User: The target is the Sporulation initiation factor Spo0A C-terminal domain-containing protein from Eubacteriales.

Target sequence: MSTVSNRAINDYLSEVGIYHSSRAYEFLLIGIRAILDGAVDRYRAGAIYDYVANQAGVKSDQVDRAIRQAIRKTASPISNKEFLIRAADELKFTADANAFLFAGPSESSG

Starting nanobody, numbered sequentially along the chain: QVQLQESGGGLVQPGGSLRLSCAASGDTFDIVGIGWYRQSPGKQRELVATITWYGITGHVYSVKGRFTISRENAKNAWYLQMNSLKPEDTGVYYCHAYLRGPGGSWGQGTQVTVSS

Modelled complex:
């Protein structure tokens, strides 16, 4: 179970230009959360879309299309799957770094 | 494999500014994020600022508002703009690449000296 919060996922999406009002926002939140938690095989885009579609009560094609349209606006030349994997990796990196940056001096007990 | 080269260090007076650069080559798509570290004389290397591929940043409290980390993905370059420099900012500054796989990559370091 990942320690990355949903707030952190929201902040990430906002920074890359995907806001709560976006149609794809819920799908991306569910998909990124699923990857972080190990609930889906991150290397199988179809498995990610099926999982998201089931959670959101929509069809997998709707998930794929909405995410593709949102990513196009970020001017990123990467696939939906690569975007989702990279988001999960960057969120984990940020969470680890922030725990170090904002906790003050490193813990003496390690 | 990823190679990093820092530049932009030097001698500057208190209150001055410097801009450090970190250029990456090799398998740069593997980079998840970049951290700038510094090592002051007699101290351990400490993380100063971080940035992800998509630009999510973090800074330690002592440099917040004075240092700005940024990236230029098209050039595989990252920057640390250091303003309002203080003598306590003196040290060797290192760029570190966090990679998708295990491990990471370090630059050689660039010296920053803040002195009259």
């Amino acid at each position: 179970m990942s320690t990355v919060s949903n707030r952190a996922i929201n902040d990430y999406l906002s920074e890359v230009g995907i806001y709560h009002s976006s149609r794809a926002y819920e799908f991306l939140l569910i998909g990124i959360r699923a990857i972080l938690d190990g609930a889906v095989d991150r290397y199988r885009a179809g498995a990610i879309y099926d999982y998201v579609a089931n959670q959101a009560g929509v069809k997998s094609d709707q998930v794929d299309r909405a995410i593709r349209q949102a990513i196009r606006k970020t001017a990123s030349p990467i696939s939906n799957k690569e975007f989702l994997i990279r988001a999960a990796d960057e969120l984990k990196f940020t969470a680890d770094a922030n725990a170090f940056l904002f906790a003050g001096p490193s813990e003496s007990s390690g | 494999q990823v190679q990093l080269q820092e530049s932009g260090g030097g001698l500057v007076q208190p209150g001055g500014s410097l801009r450090l650069s970190c250029a990456a080559s090799g398998d740069t798509f593997d980079i998840v994020g970049i951290g700038w570290y510094r090592q002051s004389p007699g101290k351990q290397r400490e993380l100063v600022a971080t940035i992800t591929w998509y630009g999510i940043t973090g800074h330690v409290y002592s440099v917040k508002g004075r240092f700005t980390i940024s990236r230029e993905n098209a050039k595989n370059a990252w920057y640390l703009q250091m303003n309002s420099l203080k003598p306590e900012d003196t040290g060797v500054y290192y760029c570190h690449a966090y990679l998708r796989g295990p491990g990471g990559s370090w630059g050689q370091g660039t010296q920053v000296t803040v002195s009259s």

Every structure and binding outcome here is a prediction, with nothing measured.

The first design makes Y54H in CDR2 and Y98R in CDR3. Y54 rests against the target's V16, S76, F83 and E90, and Y98 against its F93. Is a gain, a loss or no change predicted?

Model: A predicted gain, and this becomes the parent sequence. H54 keeps a backbone hydrogen bond to target E90 and adds side-chain bonds to Y12 and E90. R98 still lies against target F93 and forms a salt bridge with D96. Both seem to find polar partners that the tyrosines leave unused, so either may be responsible.

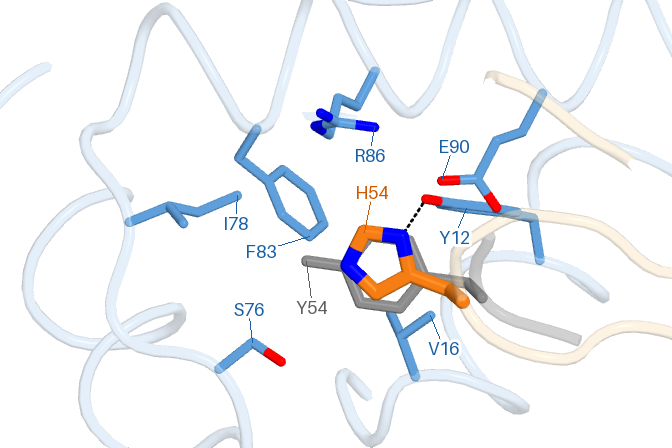
Y54H among target Y12, V16, R86 and E90, with the old side chain gray, the new one orange and target residues blue. Throughout, dashed lines are the polar contacts of just the one model drawn; only those that persist from model to model count as bonds in the text.

User: Are F29G and T52D predicted to be favourable for binding? The backbone of F29 in CDR1 hydrogen-bonds to target R86, while T52 in CDR2 bonds to target E90 and touches F93.

Model: No, strongly unfavourable in the prediction, so the parent sequence stays. No reliable pose emerges. Aspartate probably repels target E90, and glycine may loosen CDR1.

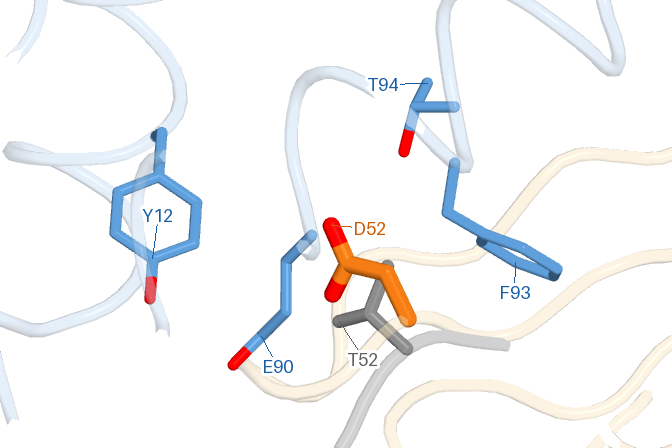
T52D laid onto the parent's pose, near target E90 and F93.

User: With I34F and R100D, would you expect a stronger or weaker binder? I34 in CDR1 grazes target F93. R100 in CDR3 forms a salt bridge with target E82, close to the like-charged R86.

Model: Much weaker, as modelled, and neither mutation is kept. The binder's placement is uncertain. Reversing the charge beside target E82 plausibly turns attraction into repulsion, though the bulkier phenylalanine could also fit badly.

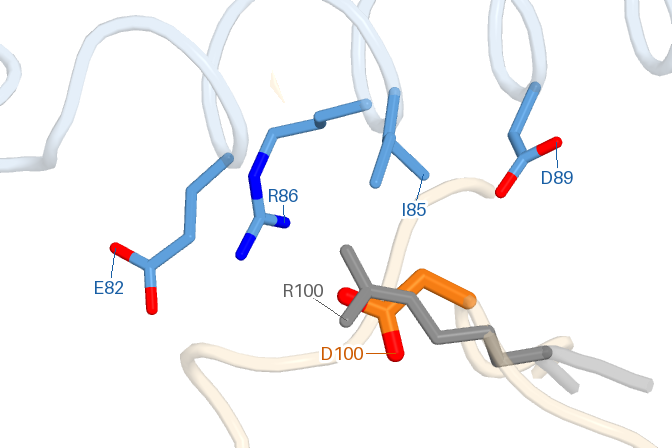
R100D beside target E82 and R86.

User: Gain, loss or no change from H54N and G58S in CDR2? H54 bonds to target Y12 and E90 and leans on V16 and R86, while G58 has no lasting contact.

Model: A large predicted loss, leaving the parent sequence in place. There is no dependable pose to inspect. Asparagine can form hydrogen bonds, but may lack the reach and packing surface of the histidine ring.

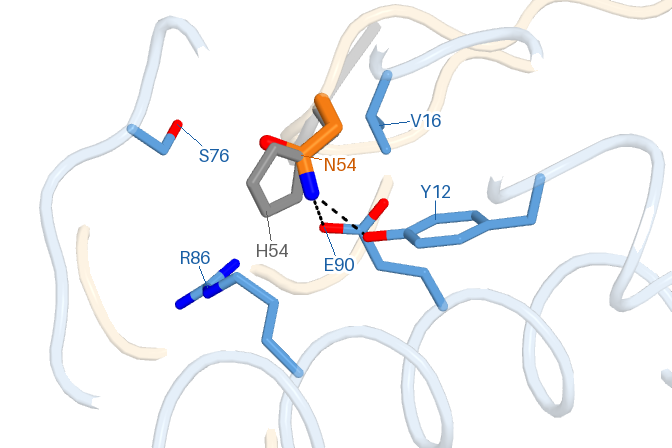
H54N near target Y12, V16 and E90.

User: Could you say whether I51Y with R98N is favourable? I51 in CDR2 brushes target F93, and R98 contacts both F93 and D96 on the target.

Model: No, the pair is predicted to be very unfavourable and is dropped. The complex is not placed with confidence. A short, neutral asparagine cannot preserve the salt bridge, and tyrosine may crowd CDR2.

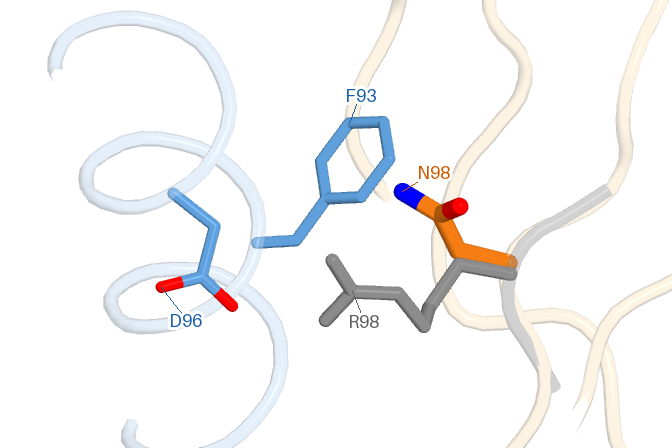
R98N overlaid on the parent's pose, beside target F93 and D96.

User: Would G35N and W53E make a stronger or weaker binder? G35 in CDR1 just reaches target F93, and W53 in CDR2 lies against target R86.

Model: Far weaker by prediction, so neither carries forward. No convincing pose is found. Glutamate might pair with target R86, but it gives up a broad ring and brings negative charge near E90. Binder position 35 may also lack room for a side chain.

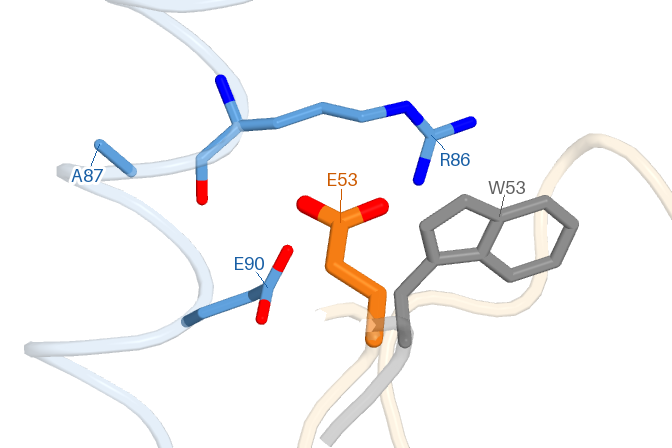
W53E laid onto the parent's pose, near target R86, A87 and E90.

User: Gain, loss or no change from V32S and R100Q? V32 in CDR1 sits against target D89 and E90, and R100 pairs with target E82.

Model: A large computed loss, and the parent sequence stands. The binding geometry is unresolved. Serine offers less packing surface and glutamine has no charge, so both contacts may suffer.

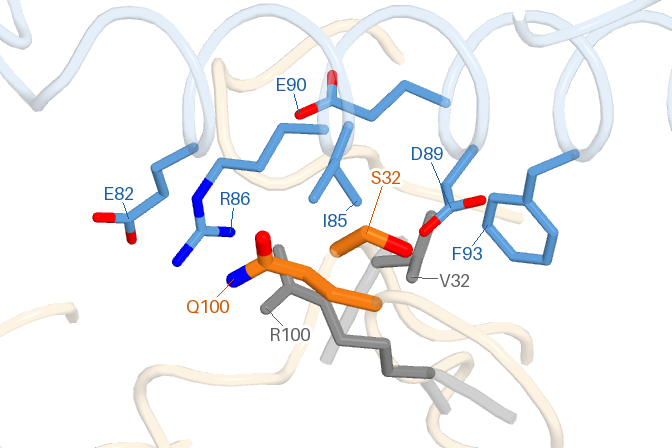
R100Q and V32S with target E82, R86, D89 and E90.

User: Is V32K with I56Y favourable? V32 meets those same acidic residues, and I56 in CDR2 rests on target Y12 and E15.

Model: No, it is predicted to be highly unfavourable and is set aside. Lysine looks complementary to target D89 and E90, yet no trustworthy pose results. One or both sites may need a more compact side chain.

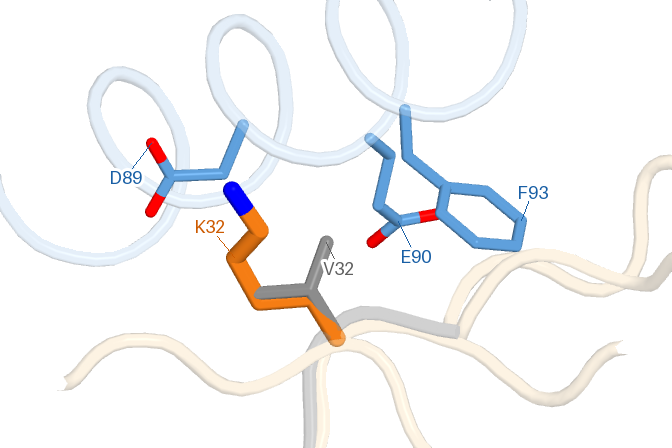
V32K overlaid on the parent's pose, near target D89, E90 and F93.

User: Stronger or weaker with T52V and G104D? T52 hydrogen-bonds to target E90 and touches F93, while G104 in CDR3 has no consistent contact.

Model: Stronger in the prediction, and both join the parent sequence. V52 loses the hydrogen bond but still fits against target E90 and F93, and binder H54 gains contact with target F83. D104 finds no steady partner. Shape may matter more than a hydroxyl at position 52, although the two mutations are not tested apart.

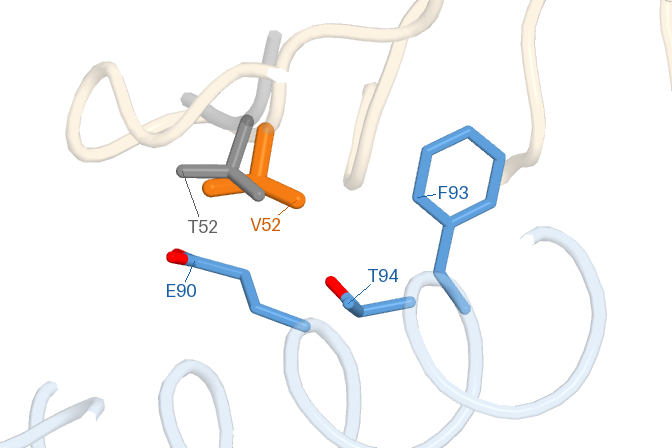
T52V beside target E90, F93 and T94.

User: Gain, loss or no change from T50V and R98K? T50 in CDR2 and R98 both touch target F93, and R98 also pairs with target D96.

Model: A large predicted loss, so both are discarded. The new residues still touch target F93, and V50 adds A97, but the pose shifts, the salt bridge disappears and binder H54 leaves target F83. Positive charge alone may not replace arginine's reach and geometry.

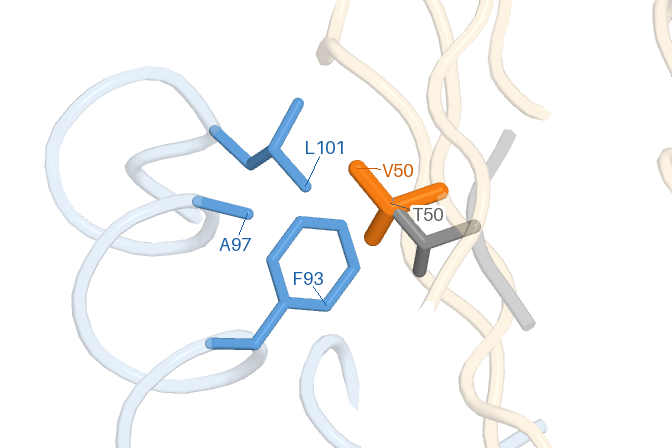
T50V near target F93, A97 and L101.

User: Would you call T28V and F29L in CDR1 favourable? T28 has no stable contact, while F29 lies against target R86 and bonds to it through the backbone.

Model: No, unfavourable as modelled, and the parent sequence is unchanged. V28 finds no regular partner. L29 keeps the backbone bond but loses the packing, and binder H54 loses target F83. The aromatic ring may help seat the loop.

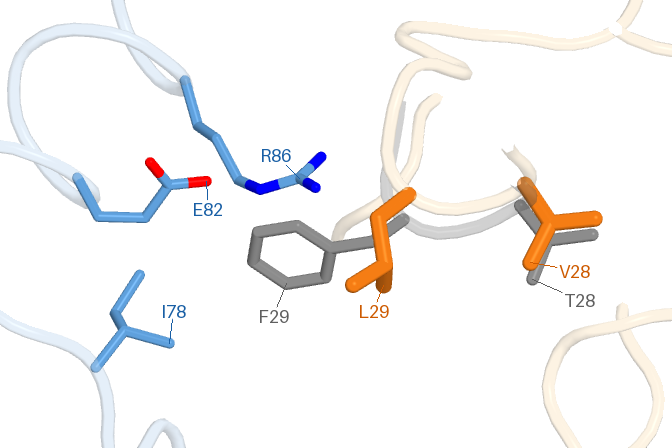
F29L and T28V with target I78, E82 and R86.

User: If G58K in CDR2 and G103P in CDR3 are made, is the binder stronger or weaker? Neither glycine contacts the target consistently.

Model: Predicted stronger, making this the parent sequence. K58 only grazes target T94 and P103 has no lasting contact, so the contacts do not explain the gain. Proline might stiffen CDR3 helpfully.

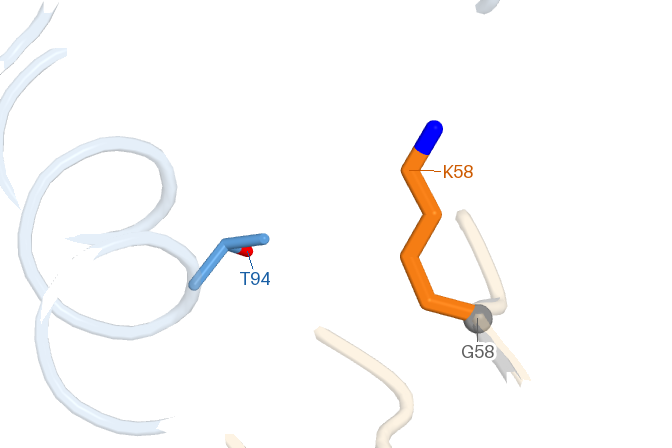
G58K near target T94, with the old binder laid onto the new pose.

User: Gain, loss or no change from W53Y and R100G? W53 now spans target P77, I78, R86 and E90, and R100 still pairs with target E82.

Model: A predicted loss, and neither is retained. Y53 holds target R86 and E90 but loses P77 and I78. G100 gives up the salt bridge and only brushes target D89. Binder R98 gains packing against target D96, apparently too little to compensate.

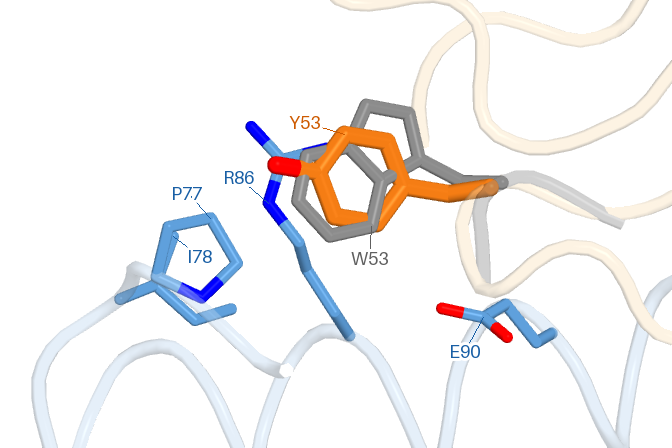
W53Y among target P77, I78, R86 and E90.

User: Are R98D and R100S favourable? These arginines form salt bridges with target D96 and E82, respectively.

Model: No, the prediction is strongly unfavourable, and the parent sequence stays. D98 still touches target F93 and S100 grazes D89, but both bridges vanish. Binder H96 also loses target F93, while H54 gains target R86. The lost bridges and an acid near target D96 are the likely costs.

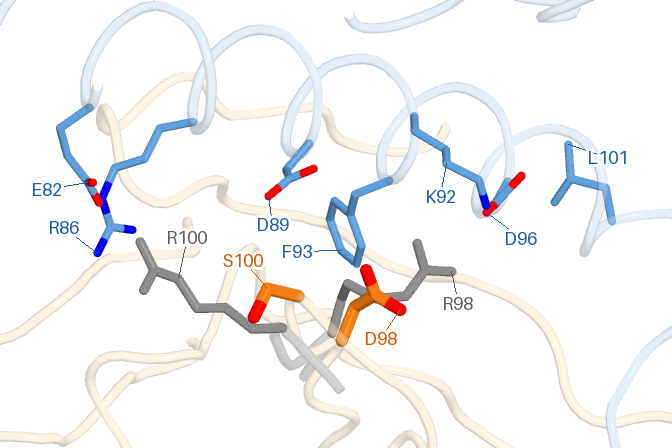
R98D and R100S with target E82, D89, F93 and D96.

User: Would T50S and D104Y give a stronger or weaker binder? T50 rests on target F93, and D104 now lightly touches target F102.

Model: Much weaker by computation, so both are dropped. S50 still meets target F93, and Y104 has no steady partner. Again binder H96 loses target F93 as H54 gains R86. Packing around F93 may loosen, but these modest changes do not clearly explain so large a loss.

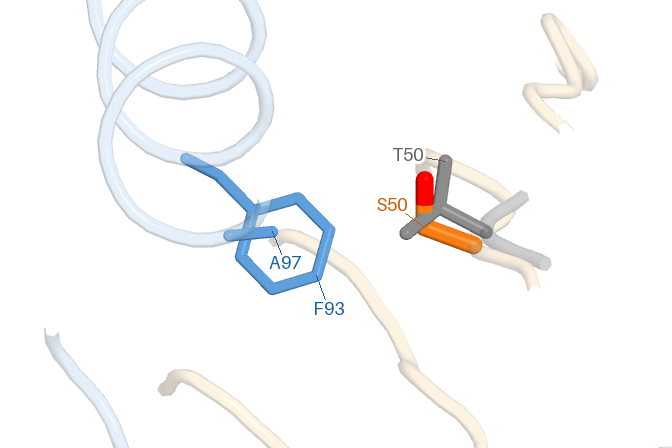
T50S beside target F93 and A97.

User: Gain, loss or no change from I34L and D104F? I34 skims target F93, and D104 skims target F102.

Model: A predicted loss, with the parent sequence retained. L34 keeps its faint contact, and F104 makes no stable one. Binder Y37, L47 and H54 gain target L101, N98 and R86, respectively, but binder H96 loses F93. Both designs with an aromatic at 104 lose that contact, suggesting that a ring there disturbs CDR3.

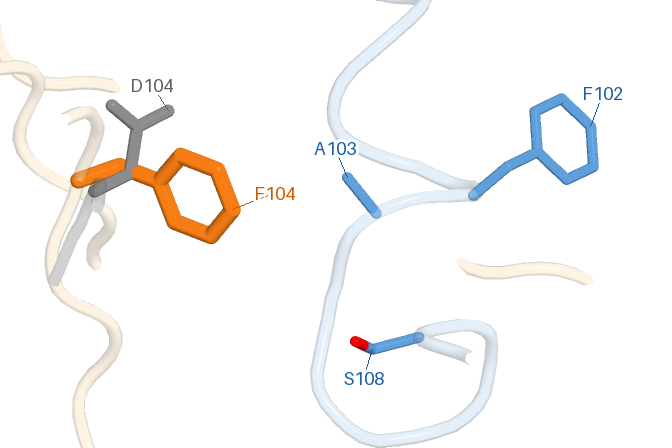
D104F near target F102, A103 and S108.

User: Which design is best overall, and what does this target want from a binder?

Model: The best carries T52V, Y54H, G58K, Y98R, G103P and G104D. It is predicted to bind far better than the start, with a confidently modelled interface.

Final sequence: QVQLQESGGGLVQPGGSLRLSCAASGDTFDIVGIGWYRQSPGKQRELVATIVWHGITKHVYSVKGRFTISRENAKNAWYLQMNSLKPEDTGVYYCHARLRGPPDSWGQGTQVTVSS

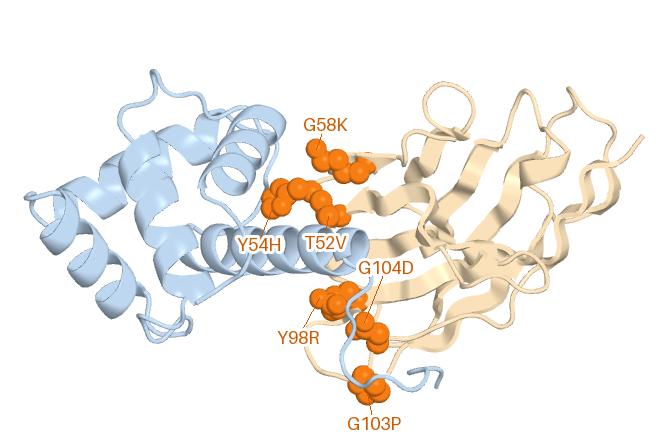
The final complex, with the target pale blue, the binder pale orange and side chains that differ from the start as orange spheres.

Because the mutations come in pairs, preferences at single positions are inferences. In CDR2, the predictions favour histidine at 54, hydrogen-bonding to target Y12, S76 and E90, and a broad tryptophan at 53, covering target P77, I78, R86 and E90. Compact, branched side chains suit the helical surface nearby: binder V32 on target D89 and E90, T50 and V52 on target F93, and I56 on target Y12 and E15.

In CDR3, they favour arginines at 98 and 100, paired with target D96 and E82. Rings extend the interface, with binder F29 on target R86, and binder Y37, H96 and W106 around target F102.

The predictions disfavour designs that replace either arginine, put an acid at 52 or 53 near target E90, shrink the side chains at 29 or 53, or place an aromatic at 104. Even conservative swaps such as R98K and T50S appear in designs with large predicted losses, so reach and shape seem to deserve as much attention as charge.